Student: The target is the ribonuclease P protein component from Neorickettsia.

Target sequence: MRLRGVKILSGRTFRYYQCNSFGCRSGSILLLISRGTTVEPVVGFIVTKKVGSAVKRNKVRRKLRGLLPFLVSMKKLLNRAYIFIPSPASVFSDFSAMREDVLSCLERAGRSH

Starting minibinder: NEEEEEEREIQRGLDEVLEEILESDGEVSEEMERRLKYYKERAKKHGVKLSVFEEEILKYVLE

The predicted pose of the binder on its target:
């Protein structure tokens, strides 16, 4: 699957980036960000069964995917790989709250340079 | 040597499961959880260090 301005992380590209990841947690979101650069922003998700039923996992995944166009348009994604890992609490996060958590992680990652 | 081979086997096994998760749009199946637990336990038994990235994922999946 492909979103405008961002590539969805595949298994082959995952191995390339994992050894240099930076991790940041805010609220219901753990965000892992590669230290190495990519040609374009690359995104992946890991949604565990702790999040809840399949319906709940799909809703959380859709919310995270829905953030991507916003993050791209606001130029919040660098040429790096990003892996989003929602916690069980993310089931109770609306789109706005989840957006704030993700933006907080991205801001902190930028300061760790 | 055998310790280096064991480390590579464990790392390859973890990478394979993580690749499958990413290819499945982030869904983690029961079978995938069992494989992650298996390689986590092998790493512990053989003193193989996992990356911070791997430790965080295993924590979220298995705990």
């Amino acid at each position: 699957m492909r979103l405008r301005g961002v590539k969805i992380l595949s298994g082959r590209t995952f191995r390339y980036y994992q050894c240099n990841s930076f991790g940041c947690r805010s609220g219901s979101i753990l965000l892992l960000i590669s230290r190495g650069t990519t040609v374009e922003p690359v995104v992946g998700f890991i949604v565990t069964k702790k999040v809840g039923s399949a319906v709940k996992r799909n809703k959380v995944r859709r919310k995270l995917r829905g953030l991507l166009p916003f993050l791209v348009s606001m130029k919040k994604l660098l040429n790096r790989a990003y892996i989003f890992i929602p916690s069980p609490a993310s089931v109770f996060s609306d789109f706005s709250a989840m957006r704030e958590d993700v933006l907080s992680c991205l801001e902190r990652a930028g300061r760790s340079h | 040597n055998e310790e280096e081979e064991e480390e590579r086997e464990i790392q390859r096994g973890l990478d394979e499961v993580l690749e499958e998760i990413l290819e499945s749009d982030g869904e983690v199946s029961e079978e995938m959880e069992r494989r992650l637990k298996y390689y986590k336990e092998r790493a512990k038994k053989h003193g193989v260090k996992l990356s911070v990235f791997e430790e965080e994922i295993l924590k979220y999946v298995l705990e």

Tutor: All the structures and binding effects here come from calculation, not experiment.

Student: What happens with E19Y and E27W in the binder?

Tutor: The predicted effect is negative. In the parent sequence, E19 forms a salt bridge with target R15, and loop residue E27 pairs with target R57 and R61. Aromatic rings cannot replace those charges, which may be why the model finds no reliable pose.

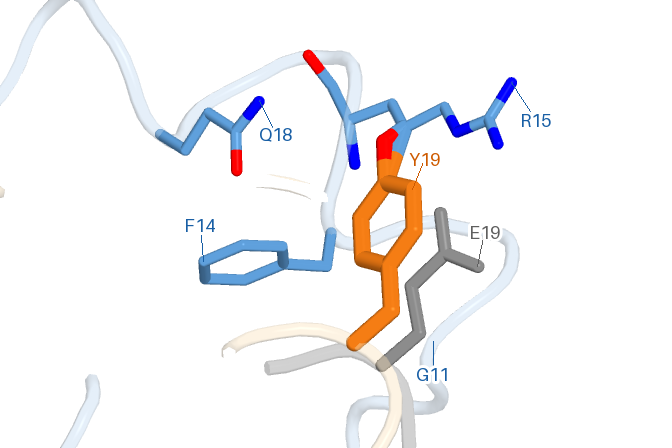
Binder change E19Y near target G11, F14, R15 and Q18, with the old side chain gray, the new one orange and target residues blue. Each close-up shows one of several predicted models, with close polar atoms joined by dashes; only those that persist from model to model count as bonds in the text.

Student: What about L22I, E56A and I57V?

Tutor: Predicted binding is reduced. Binder L22 lies against target L9 and F14, binder I57 against target L32 and I46, and binder E56 pairs with target R25. Reshaped packing or the missing charge could matter, but the new placement is too uncertain to tell.

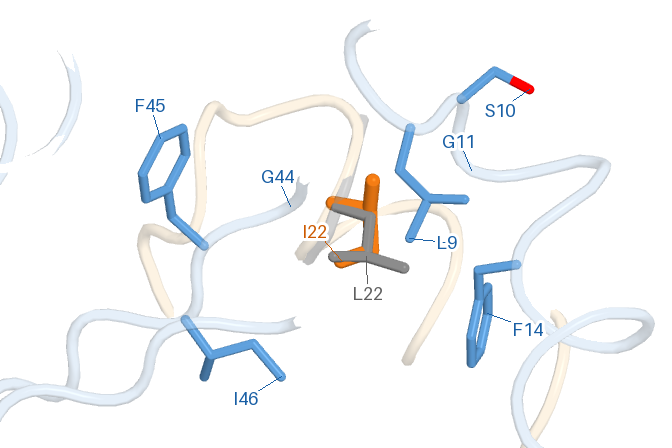
Binder change L22I near target L9, F14 and I46.

Student: And E27D with Y60F?

Tutor: The calculation disfavors them and gives no dependable complex. Aspartate keeps the charge at binder position 27 but may be too short for the target's arginines. Phenylalanine lacks the hydroxyl with which binder Y60 can hydrogen-bond to target R25. Either could be responsible.

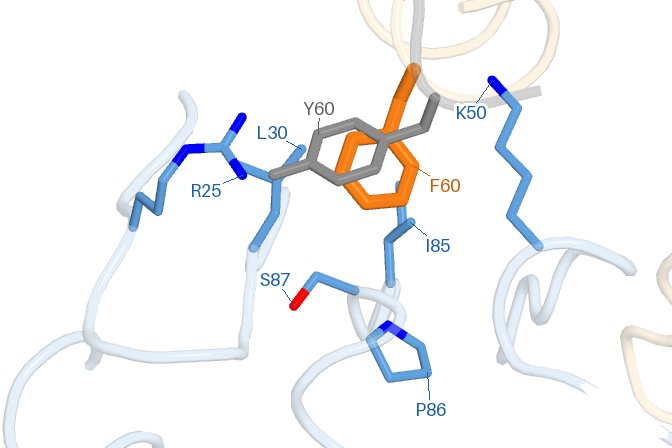
Binder change Y60F near target R25, L30 and I85.

Student: How do V28H, E30Q and E56W fare?

Tutor: They are predicted to weaken binding, and the pose becomes uncertain. Binder V28 rests on target T48, while binder E30 only grazes target K49. The step adds bulk and removes two acids facing a basic target, so no single cause stands out.

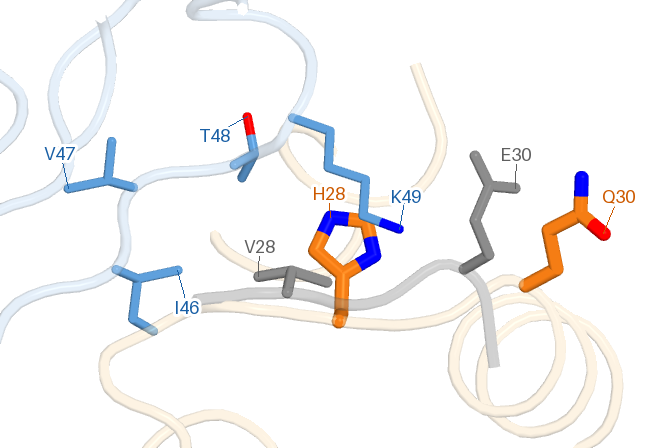
Binder changes V28H and E30Q near target T48 and K49.

Student: What do E19D and I21V do?

Tutor: Predicted binding falls, with no trustworthy pose. Both shorten side chains on the binder's first helix, possibly pulling the acid at 19 away from target R15 and loosening position 21's packing on target I46.

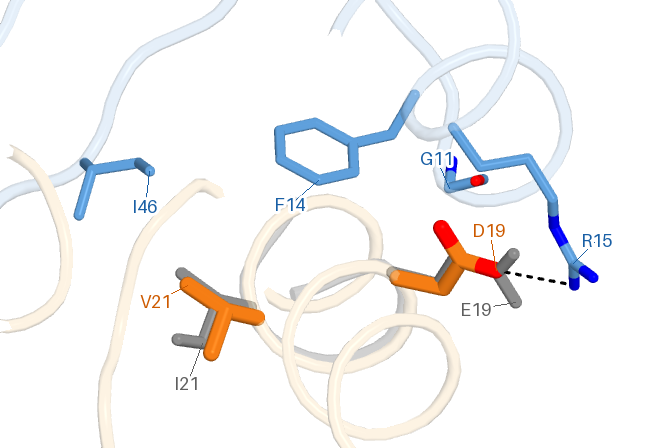
Binder changes E19D and I21V near target R15 and I46.

Student: And F53V with V61I?

Tutor: Predicted binding is essentially unchanged. In the binder's third helix, F53 covers target F14, Q18, S21, L32 and I83, whereas valine keeps only S21. Binder I61 adds target I46 to the existing T48 contact. These may offset each other, or the ring may be dispensable. The parent sequence stays.

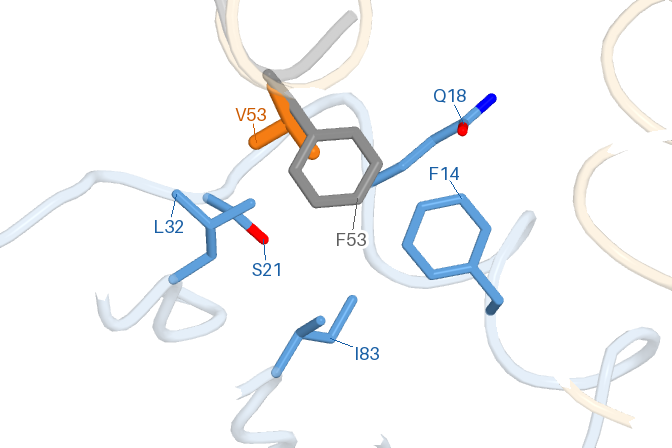
Binder change F53V near target F14, Q18, S21, L32 and I83.

Student: What comes of V28S and E30K?

Tutor: The predicted effect is negative, and the binder has no clear placement. Serine offers less nonpolar surface to target T48, and lysine puts a positive charge near target K49. Both are plausible costs.

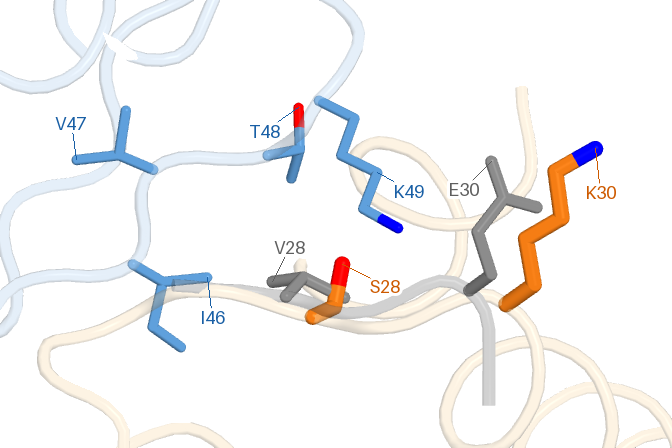
Binder changes V28S and E30K near target T48 and K49.

Student: How about E30W and Y60W?

Tutor: Predicted binding stays about level, so neither is kept. Binder W30 merely brushes target K49, as glutamate does. Binder W60 retains tyrosine's packing on target R25, L30, I85 and S87 and adds P86, but loses the hydrogen bond to R25. That bond therefore looks unnecessary.

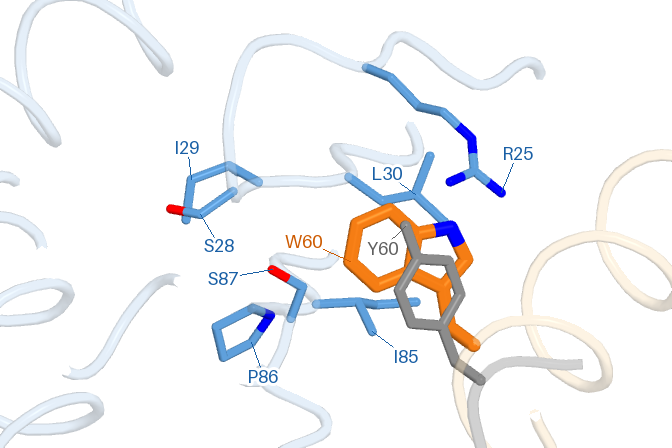
Binder change Y60W near target R25, L30, I85, P86 and S87.

Student: What about E30D with F53V?

Tutor: The calculation favors this pair, and both enter the parent sequence. Binder D30, in the second helix, forms a salt bridge with target K49 that glutamate does not make. Binder V53 touches target F14 and S21, less than the ring covers. Since F53V brings no gain alongside V61I, the bridge is the likelier explanation, though it is not tested alone.

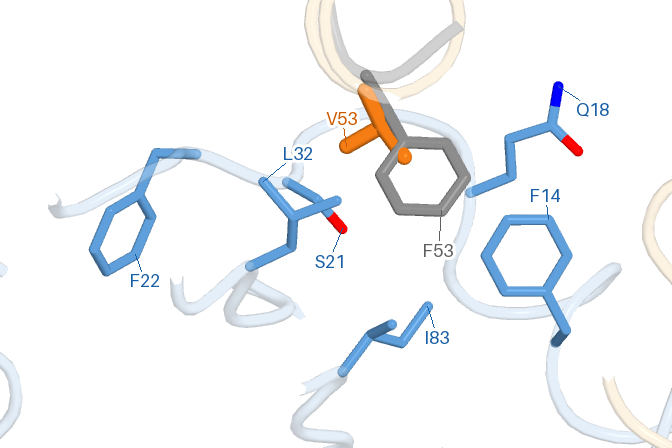
Binder change F53V near target F14, S21 and L32.

Student: And E54R with L62K?

Tutor: The predicted effect is about neutral, and the parent sequence stands. Binder R54 still touches target Q18 but loses glutamate's hydrogen bond. Binder K62 lies against target K49 and K50, which leucine hardly reaches. Elsewhere, binder V28 gains a backbone hydrogen bond to target K49 while binder E63 loses one to K50, so gains and losses may cancel.

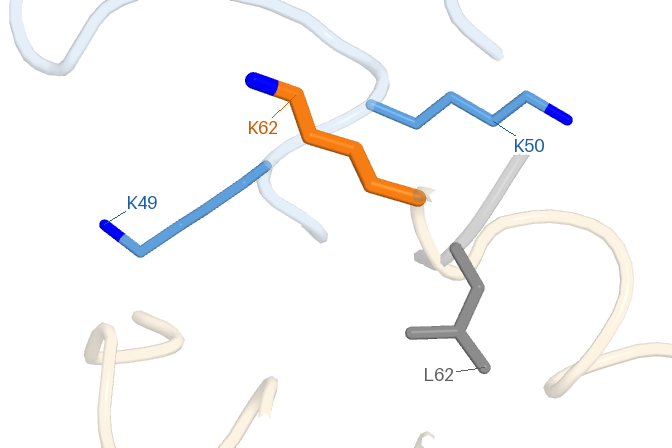
Binder change L62K near target K49 and K50, with the old binder laid onto the new pose.

Student: What happens with Q11H and E27Y?

Tutor: Predicted binding is sharply reduced, and no convincing pose remains. Binder Q11 only skims target Q18, whereas binder E27 bridges target R57 and R61, making its loss the stronger suspect. Tryptophan, aspartate and tyrosine at 27 all appear in disfavored steps, though always with another change.

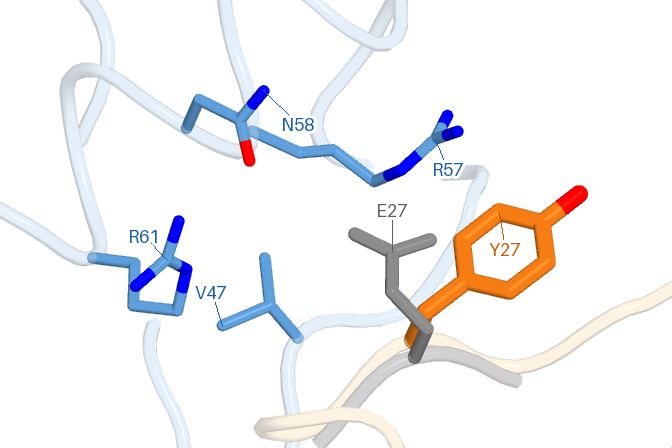
Binder change E27Y near target R57 and R61.

Student: How do D15N and Y60A fare?

Tutor: They are predicted to strengthen binding greatly, and both carry forward. Binder N15 preserves aspartate's hydrogen bond to target Q18. Binder A60 gives up tyrosine's hydrogen bond and broad packing, only grazing target T48, K50 and I85. Meanwhile, binder V53 gains contact with target L32, and binder E56 with target L30. Removing the ring may let the third helix settle better against the target's strands, but D15N could contribute too.

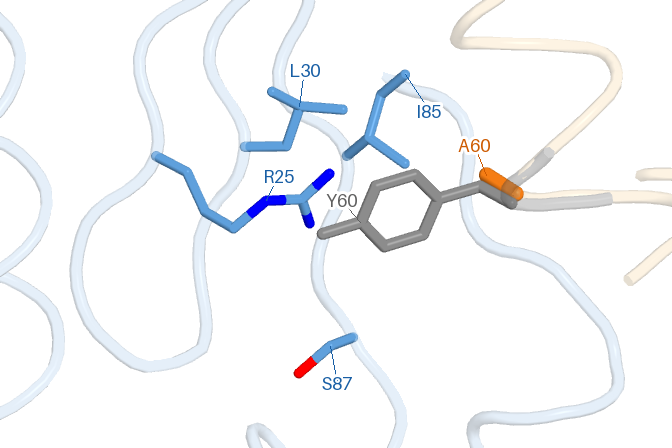
Binder change Y60A near target R25, L30, I85 and S87.

Student: What about R34E, E56N and I57V?

Tutor: Predicted binding is improved, and all three join the parent sequence. Binder N56 loses the salt bridge to target R25 but stays against L30 and L32. Binder V57 keeps target I46 while giving up F14 and L32. On the first helix, binder E19 regains its bridge to target R15, and binder E23 its hydrogen bond to the backbone of target G11. Binder position 34 makes no lasting contact, although a more negative charge may suit this basic target. I57V also appears in a disfavored step, so its own effect is unclear.

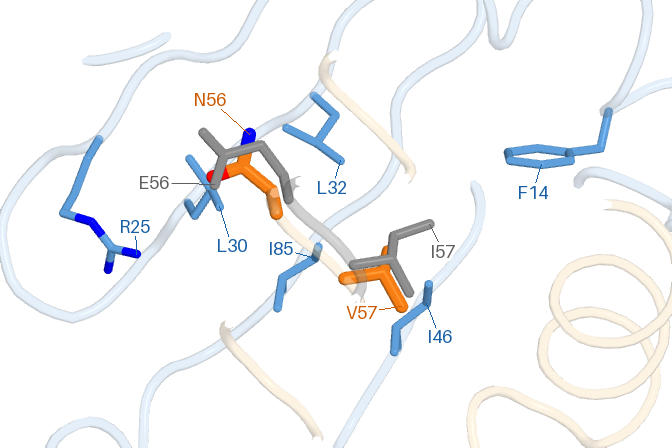
Binder changes E56N and I57V near target R25, L30, L32 and I46.

Student: And N56Q with E63R?

Tutor: This step is disfavored by the calculation. Binder Q56 touches target L30 and L32 just as asparagine does. Binder R63 loses E63's backbone hydrogen bond to target K50, though binder K59 and A60 gain such bonds, and binder V52 leaves target F22. The contacts give no clear cause, but replacing an acid with arginine near a target lysine may be costly.

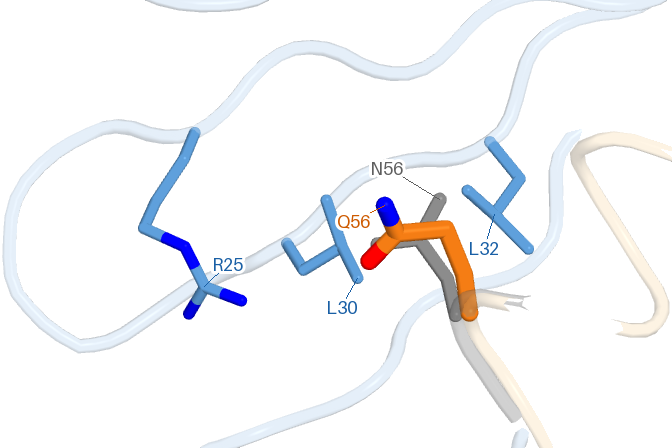
Binder change N56Q near target R25, L30 and L32.

Student: What do L18I and E23A do?

Tutor: The predicted effect is positive, and both are kept. Binder I18 loses leucine's contact with target F14, and binder A23 loses the hydrogen bond to target G11. Binder L22, however, gains packing on target I46. The first helix may sit better, although the changed residues' own contacts do not explain the improvement.

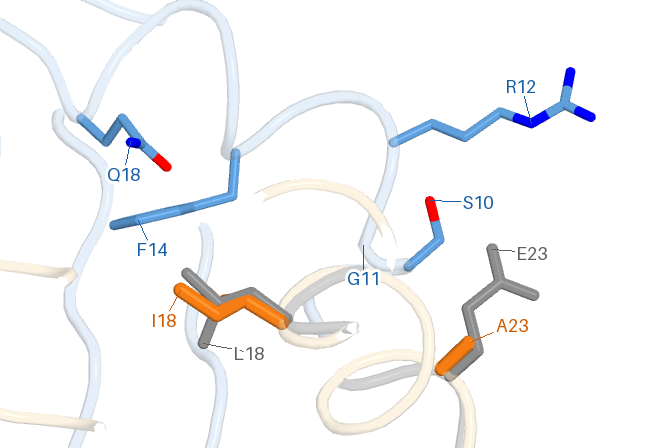
Binder changes E23A and L18I near target G11 and F14.

Student: How about E3A, V28I and K40R?

Tutor: Predicted binding is about the same, so the parent sequence is retained. Binder positions 3 and 40 have no persistent target contact before or after. Binder I28 packs against target T48, which valine only brushes in this parent sequence, while binder E54 loses its hydrogen bond to target Q18.

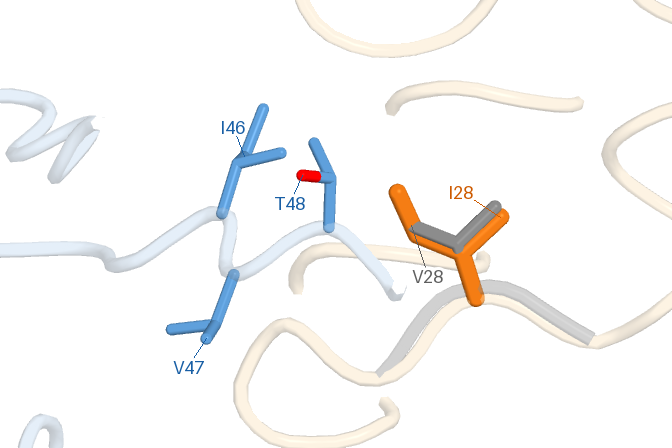
Binder change V28I near target I46, V47 and T48.

Student: Which design is best overall, and what does this target want?

Tutor: The best carries D15N, L18I, E23A, E30D, R34E, F53V, E56N, I57V and Y60A. Its predicted binding is far better than the starting design's, and its interface is modelled with confidence.

Final sequence: NEEEEEEREIQRGLNEVIEEILASDGEVSDEMEERLKYYKERAKKHGVKLSVVEENVLKAVLE

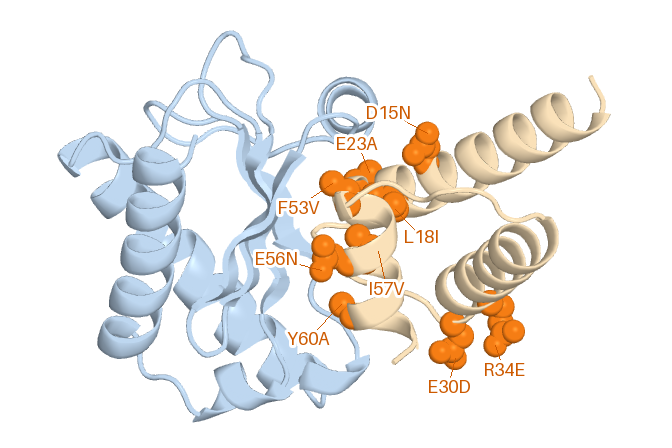
The final complex, with the target pale blue, the binder pale orange and side chains that differ from the start as orange spheres.

Tutor: The predictions favor acids facing the target's basic residues: binder E19 at R15, D25 at R61 and R65, E27 at R57 and R61, and D30 at K49. Binder G26 pairs backbone to backbone with target V47, and binder E63 makes a backbone hydrogen bond to target K50. Polar binder residues N15 and E54 hydrogen-bond to target Q18.

Nonpolar packing comes from binder L22 on target L9, F14, G44, I46 and I83, binder I21 and V57 on target I46, binder V52 on target F22, and binder V53 on target F14 and L32. The calculations favor compact side chains along the third helix, including N56 against target L30 and L32 and alanine at 60, and they accept valine or isoleucine at 28.

They argue against replacing binder E19 or E27, even with aspartate, against polar residues at 28, and against positive charges at 30 or 63. Every step combines changes, so these preferences for single positions remain inferences.